Researcher: The target is an SRPBCC domain-containing protein from Halocynthiibacter.

Target sequence: MATLEMERRLKANRVEVFRFLTEGENLLQWWGPEGTTIPEHNLDFASLGPWWARMVGPSGDGAKVGGDVVRLEPPTSVELTLSFFHEDGSKGPQSVIKFELFSEGPEETRLCLTQTGLEAEHIEDMRNKGWNSALERLATLVHSHQRSN

Starting binder: MSKEFKKFLKKLLKEAKNIKDFKKLFKKTDFSKNYKKNNAAFQFIEMAPFFDKESVLEILEKK

Folding the sequences together gives this model.
Amino acid sequence: MATLEMERRLKANRVEVFRFLTEGENLLQWWGPEGTTIPEHNLDFASLGPWWARMVGPSGDGAKVGGDVVRLEPPTSVELTLSFFHEDGSKGPQSVIKFELFSEGPEETRLCLTQTGLEAEHIEDMRNKGWNSALERLATLVHSHQRSN
Amino acid sequence: MSKEFKKFLKKLLKEAKNIKDFKKLFKKTDFSKNYKKNNAAFQFIEMAPFFDKESVLEILEKK
């Protein structure tokens, strides 16, 4: 069993960052690496219970992912499960994703991401090609809204 | 993922025009019938559409 860990420093307070992490209209803008679209989903990490998304990559092919939001502590943390779905609708191997937010000033938040349950041989690729890209999208989204306020 | 499976995927990916073509060709092979039993193989195949062919080749060649 292997653990992925990453951090980002964001120029917004924890309440604002938490909204971008959990509200569906914001999730659609950053969930997945650059070039990902989500034509079908019930994305909402602001409520406990099941979530899913049909994610499509630049090639036009994709995958369905989903799980459950299992813990919510606004504005500090959200924890969810994630599996890729098999074609028959059953879930593949589960991973657990946790986002934690720490205040570092009135408009500064440290976001910590952990993911457990990934196969060890995929950790580096998920970090460098998956989450790094998605977290850069999140940062851009958050910072663009700060300029509008 | 086994060494044999990785070698097979590299060959198939080099023949494919792009990742969509790679997935289409993969589904025609005997490997596609049982790969889901291996968690690492399943995760790799499901993640591949989100990256370009060159990136996926780099992933396989590091292994």

Modeller: All structures and outcomes here are computed, not measured.

Researcher: Binder Lys23 forms a salt bridge with target Asp61. Is p.Lys23Arg likely to gain or lose affinity?

Modeller: Likely to gain, so it carries forward. Arginine keeps the bridge and hydrogen-bonds to the backbone of target Gly62, probably because its broad guanidinium group can reach both.

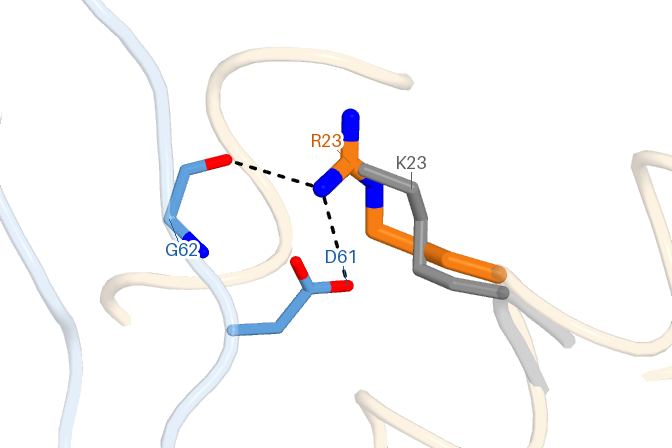
Here is p.Lys23Arg by target Asp61 and Gly62, with the old side chain gray, the new orange and target residues blue. These views use one predicted model apiece and draw its polar contacts as dashes; only those that persist from model to model count as bonds in the text.

Researcher: Binder Met1 touches target Glu121 and makes a backbone hydrogen bond to it. What effect does p.Met1Asn have?

Modeller: Predicted affinity decreases against the best design so far. Asparagine makes no lasting contact, perhaps because methionine's longer side chain helps seat the terminus. Met1 stays.

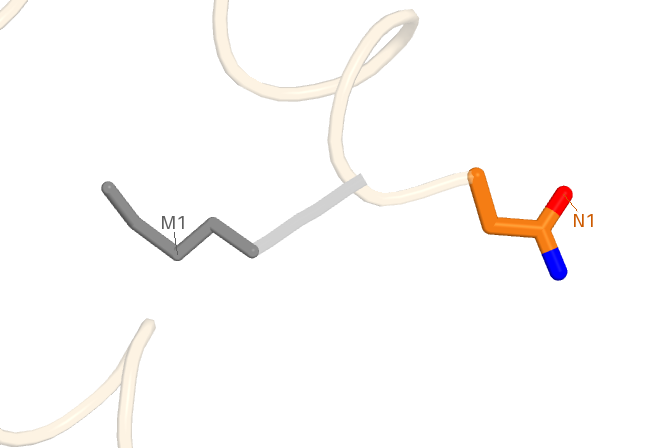
This shows p.Met1Asn, with the old binder laid onto the new pose.

Researcher: Binder Lys6 only grazes target Glu121. How does p.Lys6Thr change binding?

Modeller: It leaves predicted binding about as is. Threonine has no steady contact, but there seems little to lose. Lys6 stays.

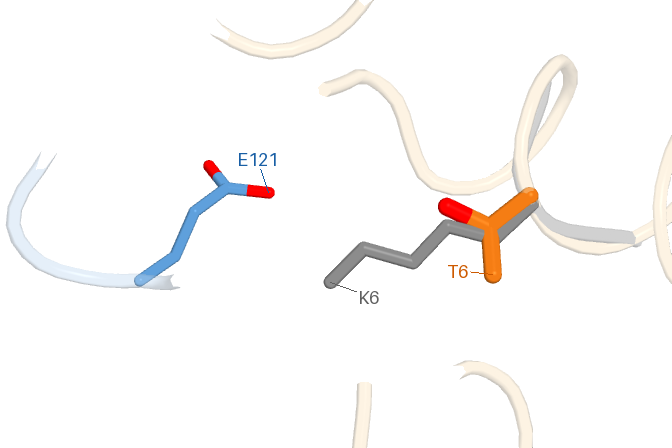
Here is p.Lys6Thr near target Glu121.

Researcher: Binder Lys20 rests on target Asp61, and binder Phe44 on target His122. Would p.Lys20Phe + p.Phe44Ala bind worse or better?

Modeller: Far worse in the prediction, with no reliable placement of the binder. Losing either a positive charge near aspartate or an aromatic contact could be responsible. Neither change is kept.

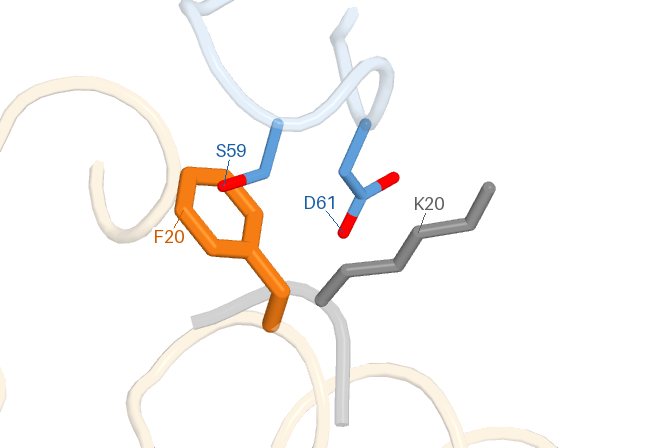
This shows p.Lys20Phe near target Ser59 and Asp61.

Researcher: Binder Pro49 touches target Asp61 and Gly62, while binder Ile59 touches target Asp125 and Lys129. Is p.Pro49Asp + p.Ile59Leu likely to gain or lose affinity?

Modeller: Likely to lose a great deal, so both are dropped. No convincing complex emerges. The new aspartate may repel target Asp61, though leucine's different branching could also matter.

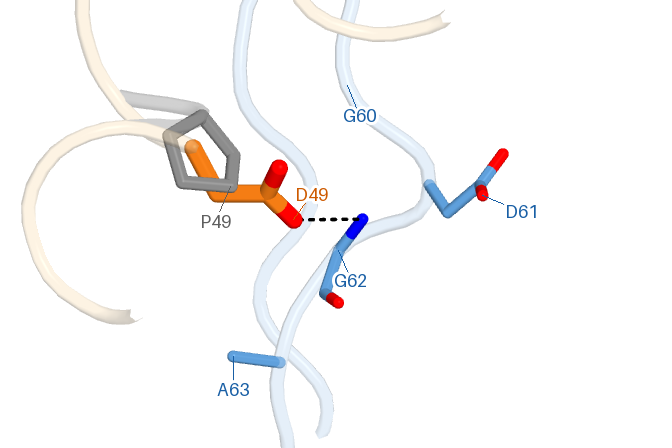
Here is p.Pro49Asp beside target Gly60 through Ala63.

Researcher: What is the effect of p.Phe44His alone, replacing the ring that meets target His122?

Modeller: Predicted affinity decreases sharply, and the binding position becomes uncertain. Histidine is aromatic but smaller and more polar, suggesting this site needs hydrophobic bulk. Phe44 stays.

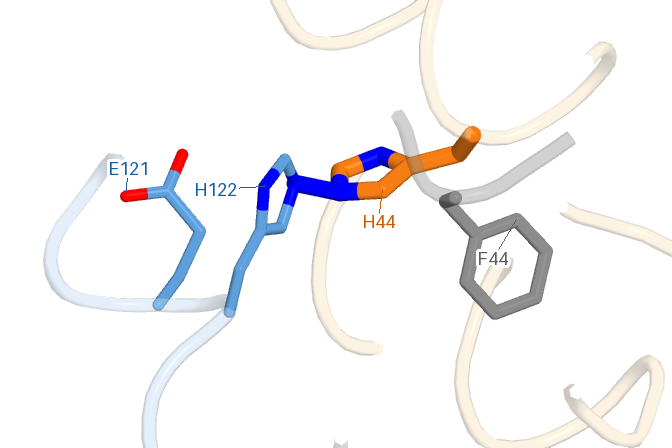
This shows p.Phe44His by target Glu121 and His122.

Researcher: Binder Lys36 lies against target His86. How does p.Lys36Gln change binding?

Modeller: It boosts predicted binding and joins the best design so far. Glutamine keeps that contact and hydrogen-bonds to both the backbone and side chain of target Glu87. Its amide, both donor and acceptor, seems well suited to this loop.

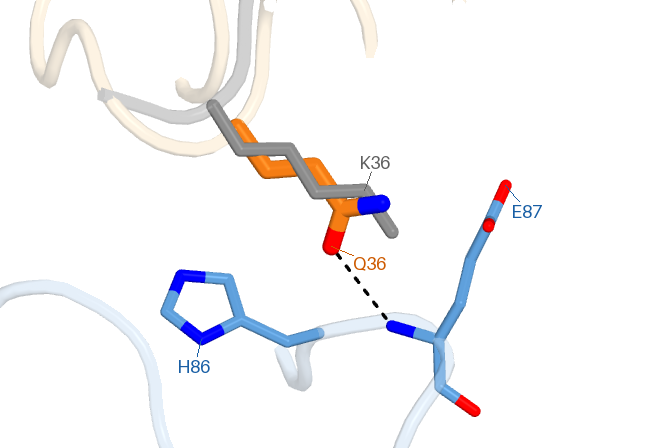
Here is p.Lys36Gln beside target His86 and Glu87.

Researcher: Would p.Gln36Glu + p.Phe44Asn, replacing that amide and the ring on target His122, bind worse or better?

Modeller: Far worse, as modelled, with no dependable binding position. Glutamate may repel target Glu87, and asparagine lacks hydrophobic bulk, but their effects can't be separated. Both are discarded.

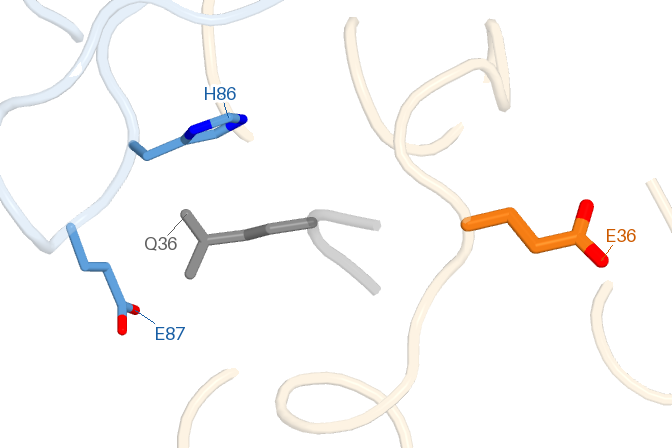
This shows p.Gln36Glu by target His86 and Glu87, with the mutant laid onto the earlier pose.

Researcher: Binder Ala40 touches target Glu119 and Glu121, with a backbone hydrogen bond to His122. Is p.Ala40Val likely to gain or lose affinity?

Modeller: Likely neither; predicted affinity holds. Valine adds packing against target His122 while binder Phe44 loses it, possibly an even trade. Ala40 stays.

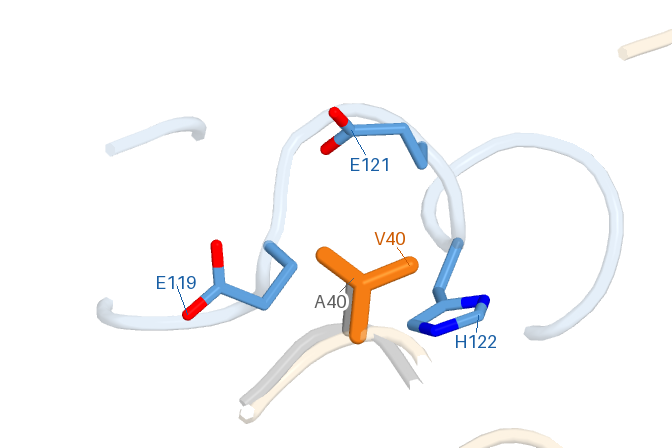
Here is p.Ala40Val among target Glu119, Glu121 and His122.

Researcher: What effect does p.Gln36Pro have, given glutamine's hydrogen bonds to target Glu87?

Modeller: Computed affinity decreases. Proline cannot donate hydrogen bonds and only brushes target His86, which probably explains the loss. Gln36 stays.

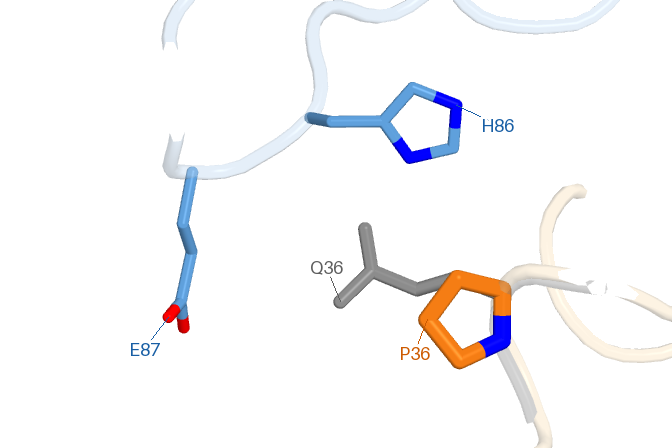
This shows p.Gln36Pro near target His86 and Glu87.

Researcher: Binder Glu46 sits against target Phe84. How does p.Glu46Tyr change binding?

Modeller: It erodes predicted binding. Tyrosine still meets Phe84, but binder Gln36 loses its hold on target Glu87, so the larger ring may shift the fit along that loop. Glu46 stays.

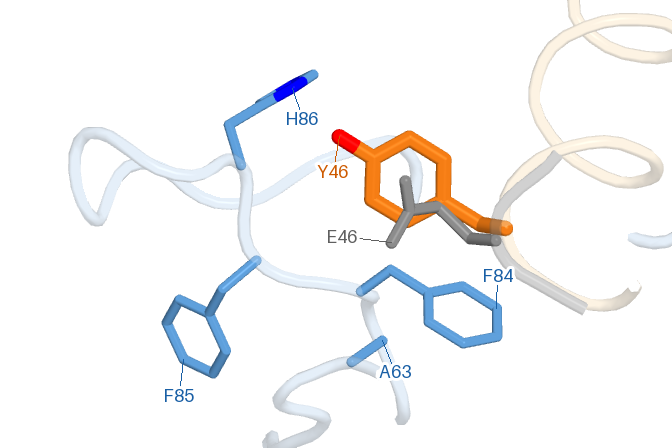
Here is p.Glu46Tyr by target Ala63, Phe84, Phe85 and His86.

Researcher: Binder Phe50 nestles among target Pro33, Thr36, Met55, Val56, Gly57, Gly62 and Ala63. Binder Glu58 forms a salt bridge with target Lys129. Would p.Phe50Tyr + p.Glu58Pro bind worse or better?

Modeller: Far worse, by prediction, so neither is kept. Tyrosine hydrogen-bonds to the backbone of target Met55 and Ala63, but the salt bridge goes, as does binder Arg23's bond to target Gly62. Burying a hydroxyl may be costly, or proline may distort its helix.

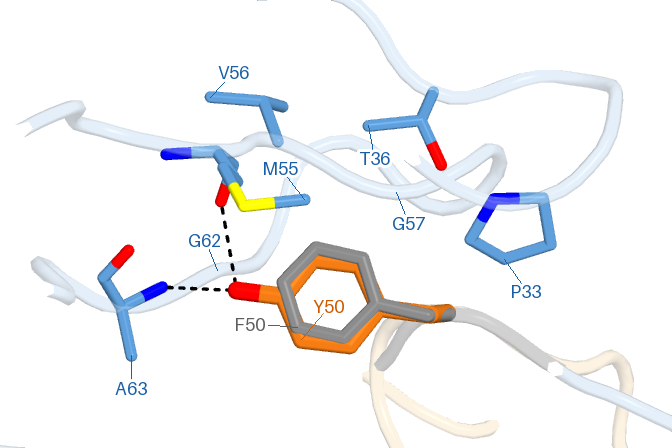
This shows p.Phe50Tyr amid target residues including Pro33, Met55 and Ala63.

Researcher: Binder Leu25 has no steady target contact, and Ala40 still meets target Glu119, Glu121 and His122. Is p.Leu25Lys + p.Ala40Ile likely to gain or lose affinity?

Modeller: Likely to gain, and both carry forward. Isoleucine touches target Glu119 and Ile123, while binder Lys6 now hydrogen-bonds to target His122. Isoleucine may reach a hydrophobic patch that valine misses, but Lys25, though off the interface, could contribute too.

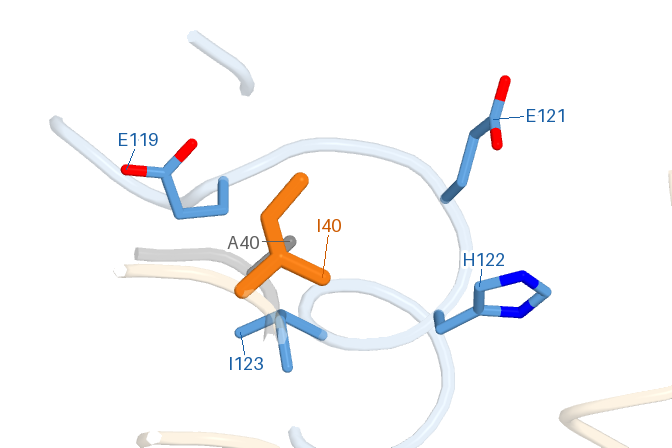
Here is p.Ala40Ile among target Glu119, Glu121, His122 and Ile123.

Researcher: Binder Gln36 still bonds to target Glu87. What is the effect of p.Gln36Pro in this background?

Modeller: Predicted affinity decreases, this time steeply. Proline again only skims target His86, and binder Lys6 lets go of target His122. The lost hydrogen bonds are a likely cause, and Gln36 stays.

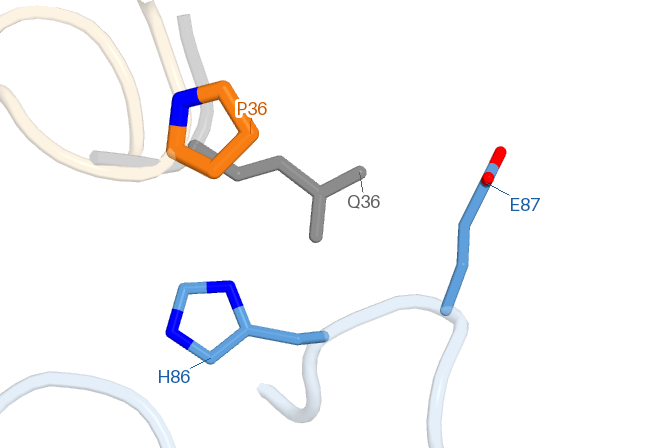
This shows p.Gln36Pro beside target His86 and Glu87.

Researcher: Binder Phe8 makes no lasting target contact, while Met47 lies among target Phe84, Ile123, Met126 and Arg127. How does p.Phe8Leu + p.Met47Val change binding?

Modeller: It weakens modelled binding, so both are dropped. Valine reaches only target Phe84 and Met126, though the change at binder position 8 might also disturb the fold.

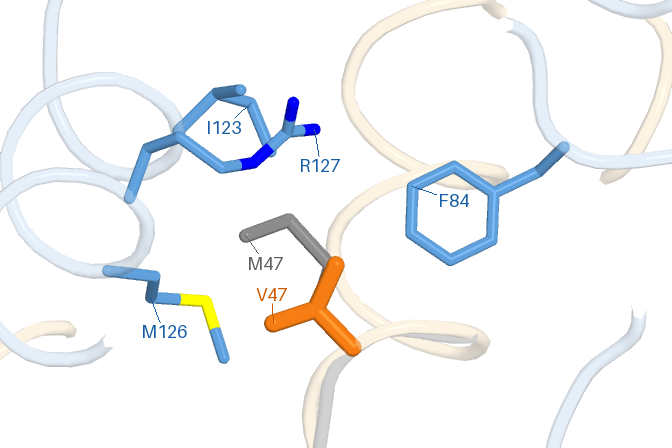
Here is p.Met47Val among target Phe84, Ile123, Met126 and Arg127.

Researcher: Would p.Met47Val alone, in that same patch, bind worse or better?

Modeller: Worse, as computed, so this change suffices for a loss. Contacts with target Ile123 and Arg127 again disappear, suggesting that methionine's length and flexibility matter. Met47 stays.

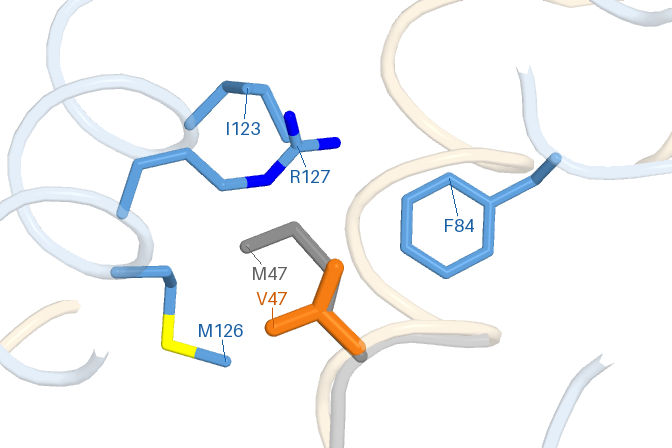
This shows p.Met47Val alone, by target Phe84, Ile123, Met126 and Arg127.

Researcher: Binder Gln43 touches target Pro93 and Ile123. Is p.Gln43Leu likely to gain or lose affinity?

Modeller: Likely neither; affinity is expected to hold. Leucine also reaches target Phe84, but binder Ile40 loses target Glu119 and Ile123, perhaps cancelling the benefit. Gln43 stays.

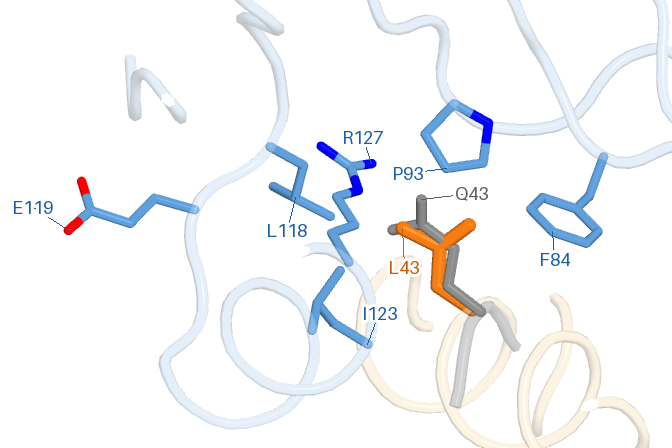
Here is p.Gln43Leu amid target residues including Phe84, Pro93 and Ile123.

Researcher: Binder Lys63 has no steady target partner in the best design so far. What effect does p.Lys63Met have?

Modeller: Predicted affinity decreases. Methionine settles on target His122, apparently displacing binder Lys6 and its hydrogen bond, while binder Ile40 loses target Ile123. The new contact may cost more than it adds, and Lys63 stays.

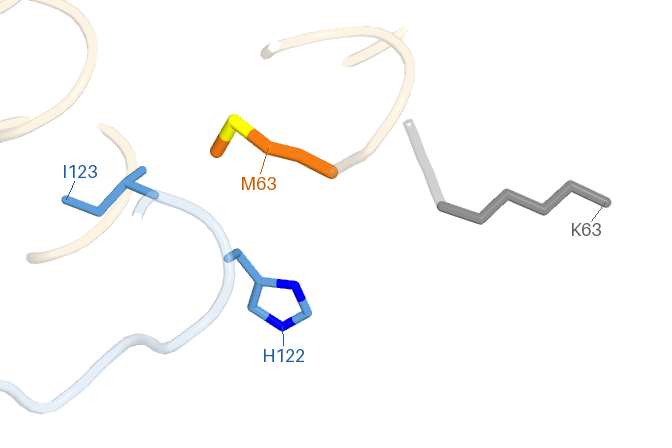
This shows p.Lys63Met by target His122 and Ile123, with the old binder laid onto the new pose.

Researcher: Which design is best overall?

Modeller: The one carrying p.Lys23Arg + p.Leu25Lys + p.Lys36Gln + p.Ala40Ile. It is predicted to bind far better than the start, with a confidently modelled interface.

Its sequence: MSKEFKKFLKKLLKEAKNIKDFRKKFKKTDFSKNYQKNNIAFQFIEMAPFFDKESVLEILEKK

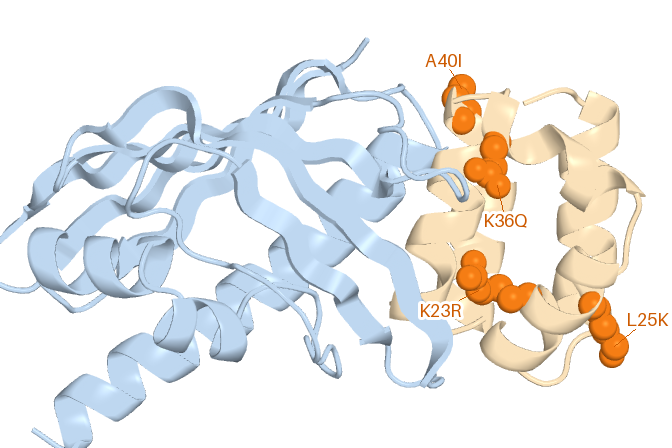
The whole complex shows the target in pale blue and the binder in pale orange, with changed side chains as orange spheres.

Researcher: What does this target want from a binder?

Modeller: The predictions favor a hydrophobic face on the binder's fourth helix. That means phenylalanine at 44 against target Met126, a long methionine at 47 between target Phe84 and Ile123, and probably isoleucine at 40, whose gain comes paired with Lys25. Binder Phe42, by target Phe84, and binder Phe50, by target Met55, also pack broadly, though neither is tested alone.

At the edges they favor polar partners for acidic target residues: arginine at 23 for Asp61 and glutamine at 36 for Glu87. They disfavor proline at binder position 36, smaller or more polar residues at 44, shorter ones at 1 and 47, and changes such as tyrosine at 46 or methionine at 63 that cost existing hydrogen bonds elsewhere.